# Minibinder variants against a Bradyrhizobium CAP domain-containing protein

The surface covered by this 66-residue minibinder ran from a largely hydrophobic patch of helix and loop, across a polar helical face, to an exposed strand edge. It belonged to a CAP domain-containing protein from Bradyrhizobium sp. Nothing was measured: all structures and outcomes here were computed predictions.

Target sequence: MGNLRITRATVAIAGLLALGGCAADVATTTEQPTMYLSMANGGARLDPQAAASMISLYRQNNGLGAVAVDPELMKLAEQQSQAMASRNKLDHDVKGPLAKRLNASGYPATVAVENVSAGYHTMAEAFSGWRDSPPHKANMLKNGVTNLGIAATYAPNTKYKVFWTLILASSEKR

Starting binder sequence: QPPGKMDPAELERILASMEDSSEEEYERKLEALREYFERAIAAGDTEAALRALSPKARPGSLARQI

Co-folded model of the target and the binder:
């Protein structure tokens, strides 16, 4: 019977966790409407639930159904806005046509529409601009869509500063 | 209960002067518009809330859509 001796040095690595966030004021639990938050800021984060609630309200006021944030549509909207920002190019097809982008992501929706814009700093400005444009308004009021993705990408070295993508799609897939 | 009503003249006053605003004045009017929106939501005045989502592109910016 041979005794196999394996000596292992145990290295204890103490991780330093930097805790962000201090004692929260009661006022910090009050939601600030992100509809008016400037996205021309590297630290700003768009709240997709606020965007979905606003567009759902608009749709319901027009006799249509609500839309819900969808994780896959969020990824696609972010990729589209980032691609337009990095290329400084407002173009639906910067990463290929919407239908192909949806299919490649595993979301072959039966109905899908897209609004893209550049130069609006807030969601309220983007919504107002889309509502005042008949083809973009028609997309927001598209019958049969139930899911939403939305993104804003800050591009400080462009004349536009912010690129926007809204994707609305059906839950039903081909 | 029927929803409350916002004063549409207040909204018109805020919106009417935004196009020619300096950047600082634009920011103050945008804050007034945000406050009007929040009050409309709290009052349940859906149409006033949607109308408050009407700011023009800020002065000196470019805005385009396709």
């Amino acid at each position: 019977m041979g005794n196999l001796r394996i000596t292992r040095a145990t290295v204890a690595i103490a991780g330093l966790l930097a805790l962000g966030g201090c004692a929260a004021d009661v006022a910090t639990t009050t939601e600030q409407p992100t509809m008016y938050l400037s996205m021309a800021n590297g630290g700003a984060r768009l709240d997709p639930q606020a965007a979905a609630s606003m567009i759902s309200l608009y749709r319901q006021n027009n006799g249509l159904g609500a839309v819900a944030v969808d994780p896959e549509l969020m990824k696609l909207a972010e990729q589209q806005s980032q691609a337009m920002a990095s290329r400084n190019k407002l173009d639906h097809d910067v990463k290929g046509p919407l239908a192909k982008r949806l299919n490649a992501s595993g979301y072959p929706a039966t109905v899908a529409v897209e609004n893209v814009s550049a130069g609006y700093h807030t969601m309220a400005e983007a919504f107002s601009g889309w509502r005042d444009s008949p083809p973009h308004k028609a997309n927001m009021l598209k019958n049969g869509v139930t899911n939403l993705g939305i993104a804003a990408t800050y591009a400080p070295n462009t004349k536009y500063k912010v690129f926007w993508t809204l994707i609305l799609a059906s839950s039903e897939k081909r | 209960q029927p929803p409350g009503k916002m004063d549409p003249a207040e909204l018109e006053r805020i919106l009417a002067s935004m196009e020619d605003s300096s950047e600082e004045e634009y920011e103050r009017k945008l804050e007034a518009l945000r406050e009007y929106f929040e009050r409309a939501i709290a009052a349940g005045d859906t149409e006033a809330a949607l109308r408050a989502l009407s700011p023009k592109a800020r002065p000196g910016s470019l805005a385009r859509q396709i």

In the starting model, the binder's second helix gathered around target Y36, and its third helix lay against target L57, Y58 and N61. A long C-terminal loop then crossed target Y120 and made backbone hydrogen bonds with target A118 and V116. Each trial added mutations to the current lead, meaning the best design so far, beginning with the starting sequence. Mutations always refer to the binder.

Trial 1. With P55Y, predicted binding was essentially unchanged. The loop proline had rested on target A124 and E125, whereas tyrosine left A124 and reached target Y120 and S128. The exchange appeared to be an even one, and proline was retained.

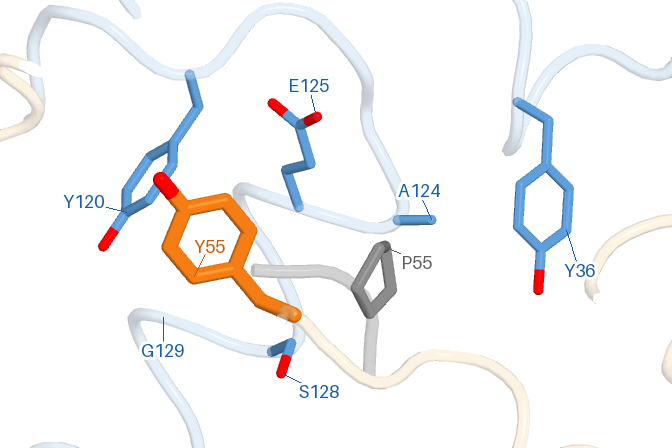
P55Y near target Y120, A124, E125 and S128, with the old side chain in gray, the new one in orange and target residues in blue. Throughout, dashed lines are the polar contacts of just the one model drawn; a bond that most other predictions lack is treated as absent in the text.

Trial 2. The variant with P8A and Y26D was expected to be a much weaker binder. P8, in the first helix, had made no consistent contact, and Y26, in the second, had only grazed target E125. The mutant could not be placed reliably on the target. Repulsion between aspartate and E125 was one possible cause, but the two mutations were not separated.

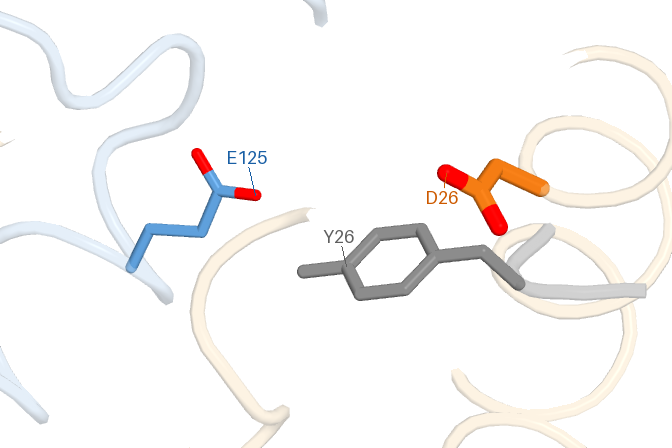
Y26D shown with target E125.

Trial 3. L33G with I66Y was predicted to give a weaker binder. Glycine removed most of the contact between position 33 and target Y36, and may also have loosened the second helix. At the binder's C-terminus, tyrosine preserved the backbone hydrogen bonds and still met target L90 and D91, but lost isoleucine's packing against target H92 and V116. Either loss could have mattered.

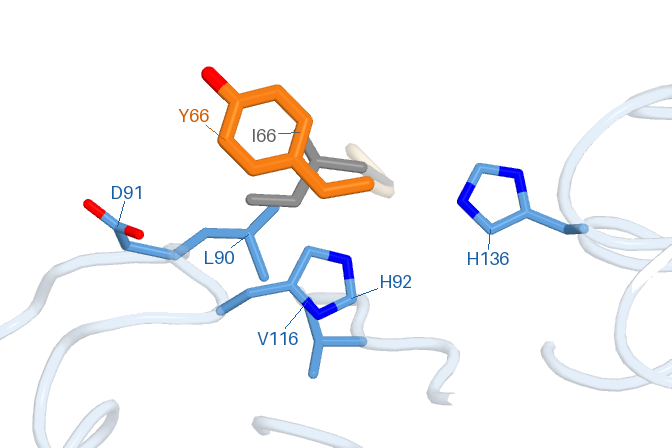
I66Y among target L90, D91, H92, V116 and H136.

Trial 4. A much weaker binder was expected from L33F and S54F together. Binder L33 had leaned on target Y36, while S54, early in the loop, had hydrogen-bonded to target R131. No trustworthy arrangement of the mutant complex emerged. Phenylalanine lacks serine's hydroxyl and adds bulk at both sites, so a lost bond or crowding may have contributed.

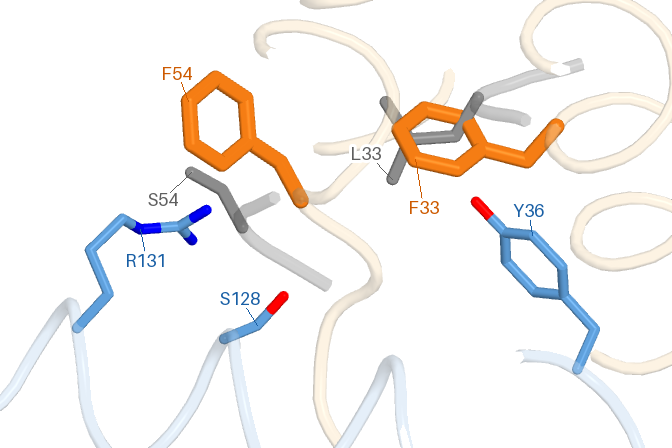
S54F and L33F with target Y36, S128 and R131.

Trial 5. L33I alone was expected to make the design a weaker binder. Both side chains packed against target Y36, so the contacts did not explain the difference. Isoleucine branches closer to the backbone and generally suits helices less well than leucine, which may have counted here.

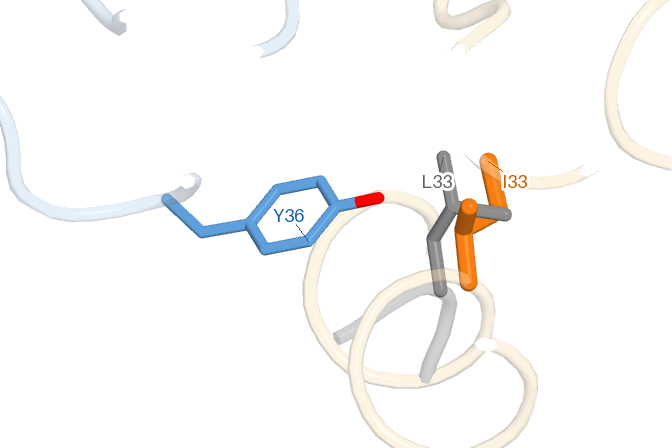
L33I beside target Y36.

Trial 6. The P55W variant was predicted to be a weaker binder. Tryptophan kept the contact with target E125, traded target A124 for Y120, and gained a backbone hydrogen bond to target S128. Since tyrosine had made a similar trade without penalty, the larger ring may have been harder for the loop to accommodate.

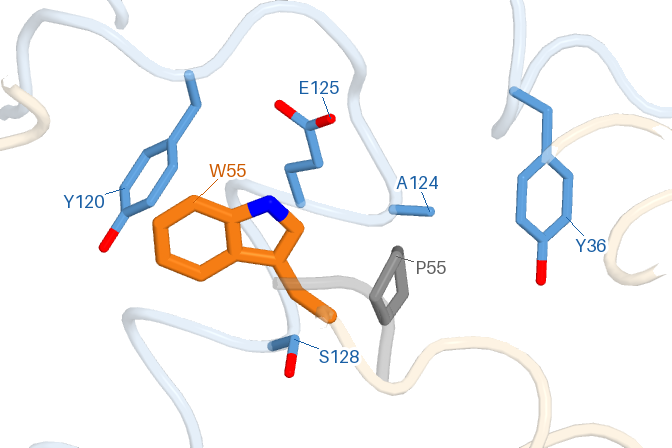
P55W with target Y120, A124, E125 and S128.

Trial 7. L50Y was expected to yield a weaker binder. This third-helix position still met target L57 and Y58 and now reached target F127, but it lost its contact with target N61 and its backbone hydrogen bond to target R131. Binder T46 also came away from L57, suggesting that the ring disturbed the seating of the helix.

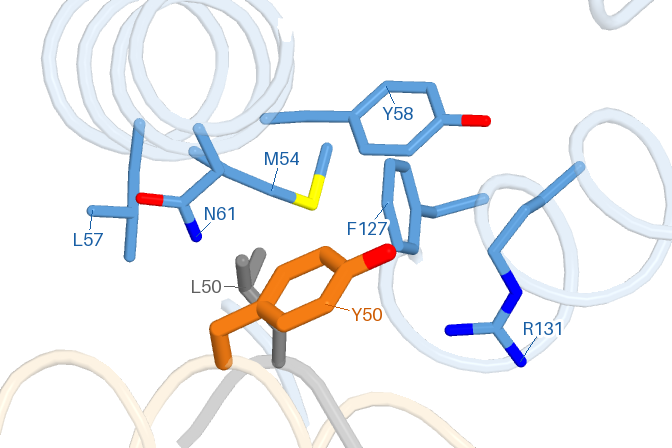
L50Y among target L57, Y58, N61, F127 and R131.

Trial 8. Combining L33E and I66D was predicted to produce a much weaker binder. The original side chains had covered target Y36 and the site around target L90 and V116, respectively, and the mutant had no dependable bound structure. Burying carboxylates against nonpolar surfaces is costly, and target D91 could have repelled the aspartate, though neither mutation was tested alone.

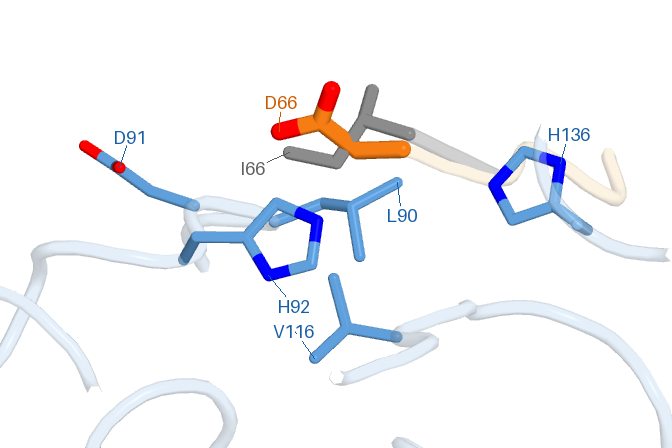
I66D with target L90, D91, H92, V116 and H136.

Trial 9. With Y26H, the design was expected to be a weaker binder. Tyrosine's light touch on target E125 disappeared, and binder Q65 lost its contact with target W130. The shorter histidine may have been unable to reach E125. The starting design remained the current lead.

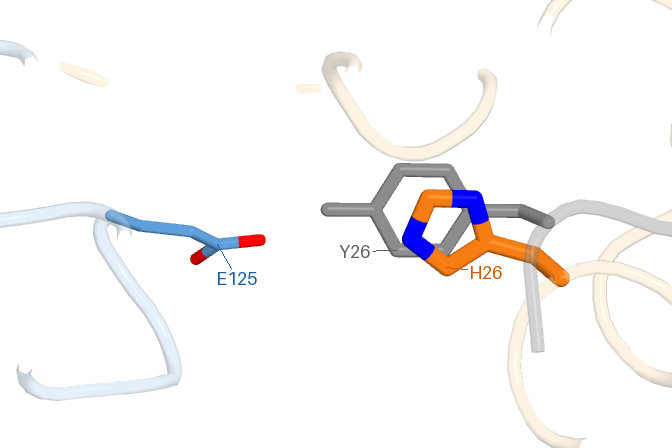
Y26H shown with target E125.

Trial 10. A63P was expected to make a stronger binder, and the variant became the current lead. Proline sat against target G119 and Y120 just as alanine had, while binder L62 lost contact with target Y160 and binder Q65 with target W130. Added contacts therefore did not account for the gain. Proline restricts the backbone and may have held the loop nearer its bound shape.

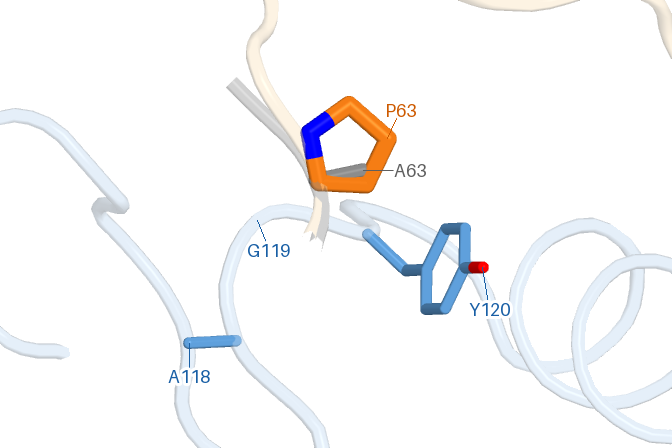
A63P beside target A118, G119 and Y120.

Trial 11. F37Y, T46E and R64E together were predicted to give a stronger binder, and all three were carried forward. In the second helix, Y37 stayed on target Y36 and exchanged target M54 for M35. E46 only brushed target L57, where threonine had packed, and binder L50 lost its backbone bond to target R131. In the loop, E64 kept the backbone pairing with target A118 and added a hydrogen bond to target Y160. That bond was a plausible benefit, but the credit could not be divided.

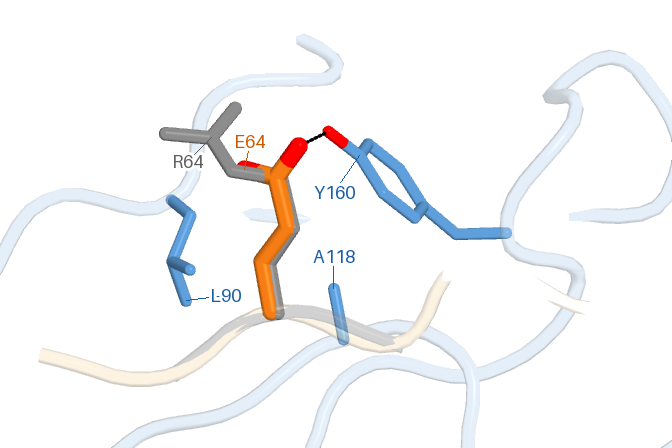
R64E with target L90, A118 and Y160.

Trial 12. A stronger binder was expected from E46T with A57P, and this variant became the current lead. The restored threonine packed against target L57 and N61, and binder L50 regained its backbone bond to target R131. In the loop, P57 rested on target Y120, where alanine had no lasting contact in the preceding lead. Better helix seating, a stiffer loop or both may have helped.

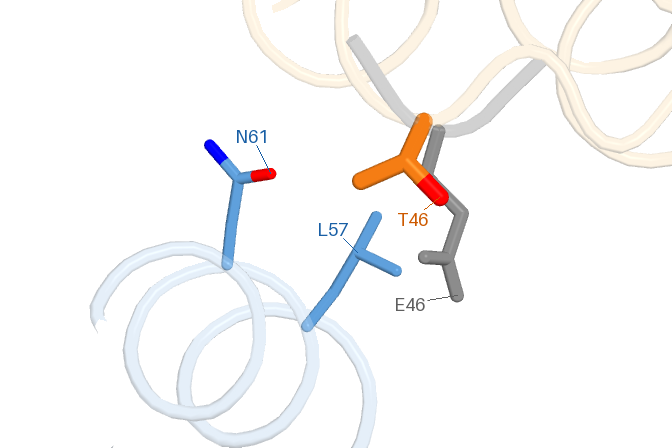
E46T near target L57 and N61, with the old binder laid onto the new pose.

Trial 13. L30F with Q65I was predicted to make a much weaker binder. Phenylalanine, in the second helix, made fuller contact with target Y36 and T122 than leucine had. Isoleucine, however, could not replace the hydrogen bonds from binder Q65 to target Y120 and the backbone of target G129, and neighbouring I66 lost its bond to target H92. Disruption of this polar network seemed the likelier cause, although L30F could not be excluded.

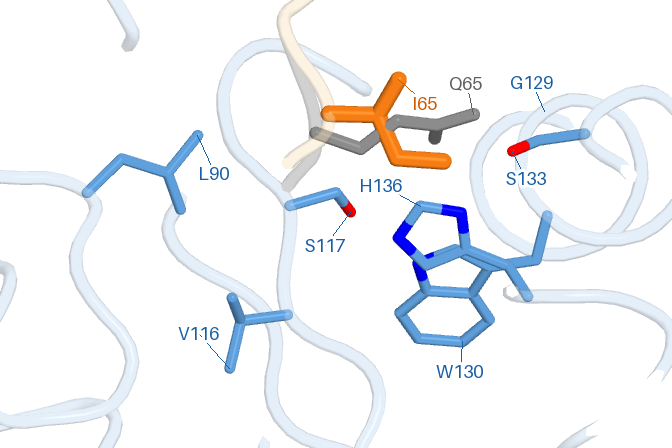
Q65I among target S117, G129, W130 and H136.

Trial 14. The L53N variant was expected to be a much weaker binder. Leucine, just past the third helix, had nestled among target M35, Y36, M54 and F127. Asparagine gained a hydrogen bond to Y36 but no longer packed against it or M35. One polar bond was apparently poor compensation for filling a hydrophobic pocket less well.

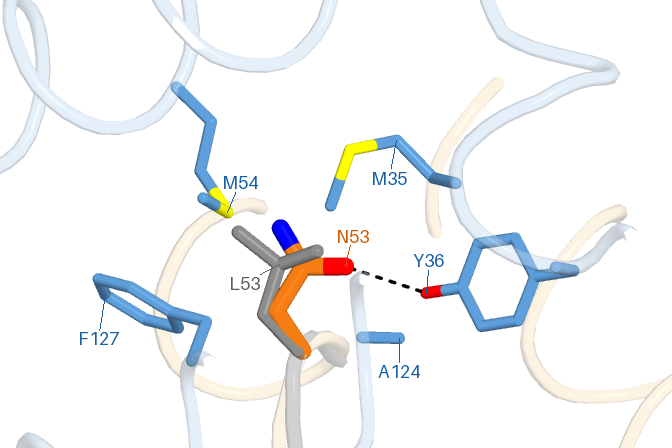
L53N among target M35, Y36, M54 and F127.

Trial 15. Y37F, E38Q and A42E, all in the second helix, left expected binding about the same and were not kept. Phenylalanine met target M35 and Y36 as tyrosine had, suggesting that the hydroxyl was dispensable. Q38 gave up packing on target P33 for a faint contact with target Q32, and E42, at a previously unengaged position, just reached target V26 and T28.

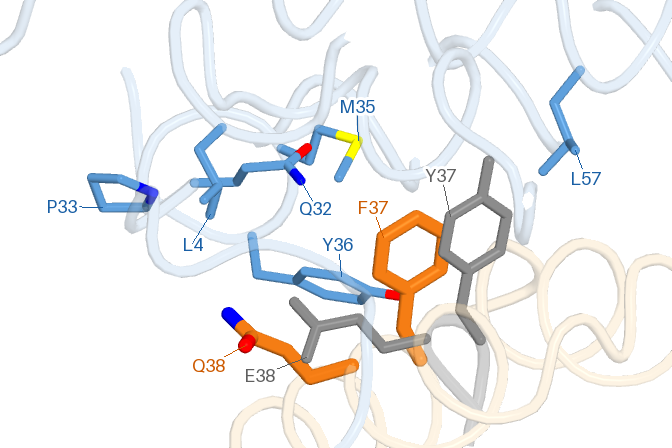
Y37F and E38Q with target Q32, P33, M35 and Y36.

Trial 16. With L50E and K56Y, the design was predicted to be a weaker binder. Glutamate stayed against target L57 and Y58 and added a hydrogen bond to target N61 and a salt bridge with target R131. Meanwhile, binder E47 lost its bond to N61, and loop position 56 lost its slight contact with target E125. The cost of partly burying a charge may have outweighed the new bonds, though K56Y could also have contributed.

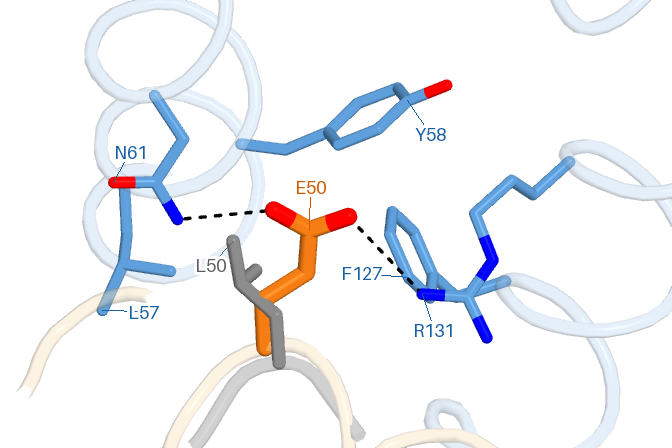
L50E among target L57, Y58, N61, F127 and R131.

Trial 17. Y26V was expected to give a much weaker binder. In the current lead, tyrosine hydrogen-bonded to target E125, whereas valine made no persistent contact. Binder R58 switched from a backbone bond with E125 to a salt bridge, evidently without making up the loss. As with histidine and aspartate, the result suggested that tyrosine's reach and hydroxyl mattered, although its ring may also have supported the binder's fold.

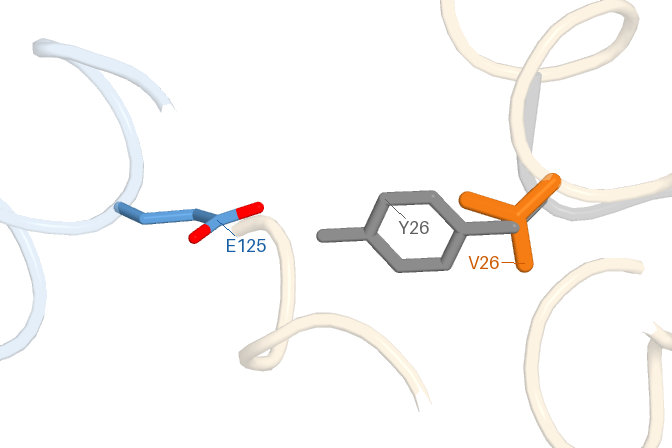
Y26V shown with target E125.

Trial 18. A much weaker binder was predicted for L53K with E64M. Lysine brought a charge into the hydrophobic pocket and lost both the packing on target Y36 and the backbone bond to target R131. Methionine retained the pairing with target A118 and lay against target Y160 without hydrogen-bonding to it. The L53N result pointed to lysine as the main cause, but this trial did not isolate it.

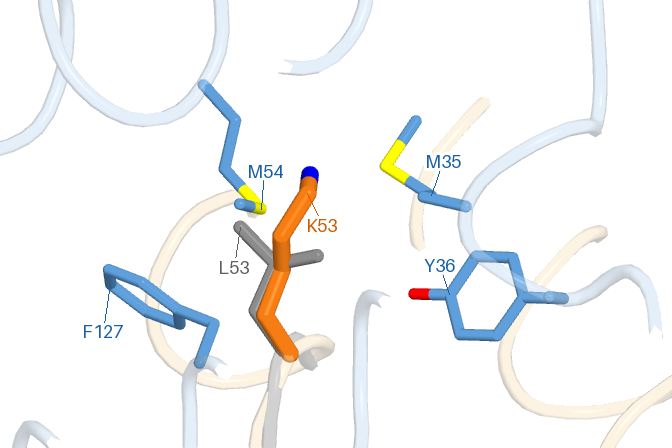
L53K among target M35, Y36, M54 and F127, with the old binder laid onto the new pose.

The best design overall came from trial 12. It carried F37Y, A57P, A63P and R64E, and was expected to be a much stronger binder than the start, with a confidently modelled interface.

Final binder sequence: QPPGKMDPAELERILASMEDSSEEEYERKLEALREYYERAIAAGDTEAALRALSPKPRPGSLPEQI

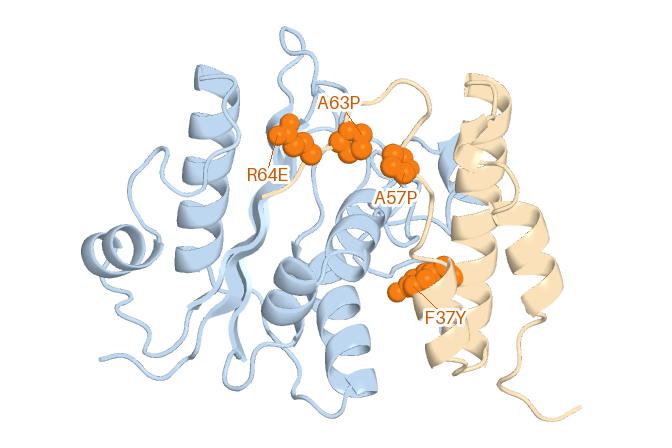
The final complex, with the target in pale blue, the binder in pale orange and side chains that differ from the start as orange spheres.

On the target's hydrophobic patch, the predictions favored leucine at three binder positions: L53 in the pocket of target M35, Y36, M54 and F127, L50 against target L57 and Y58, and L33 on target Y36. Either tyrosine or phenylalanine appeared to serve at binder position 37. The favored polar contacts joined binder Y26 to target E125 and, on evidence from combined mutations, binder Q65 to target Y120 and G129 and binder E64 to target Y160.

Along the binder's loop, the predictions favored proline at 63, possibly proline at 57, and a terminal isoleucine against target L90 and V116, although that residue was never varied alone. They argued against polar or charged replacements for the three leucines, shorter side chains at 26, isoleucine at 33, tyrosine at 50 and tryptophan at 55, even where the replacement offered a new hydrogen bond.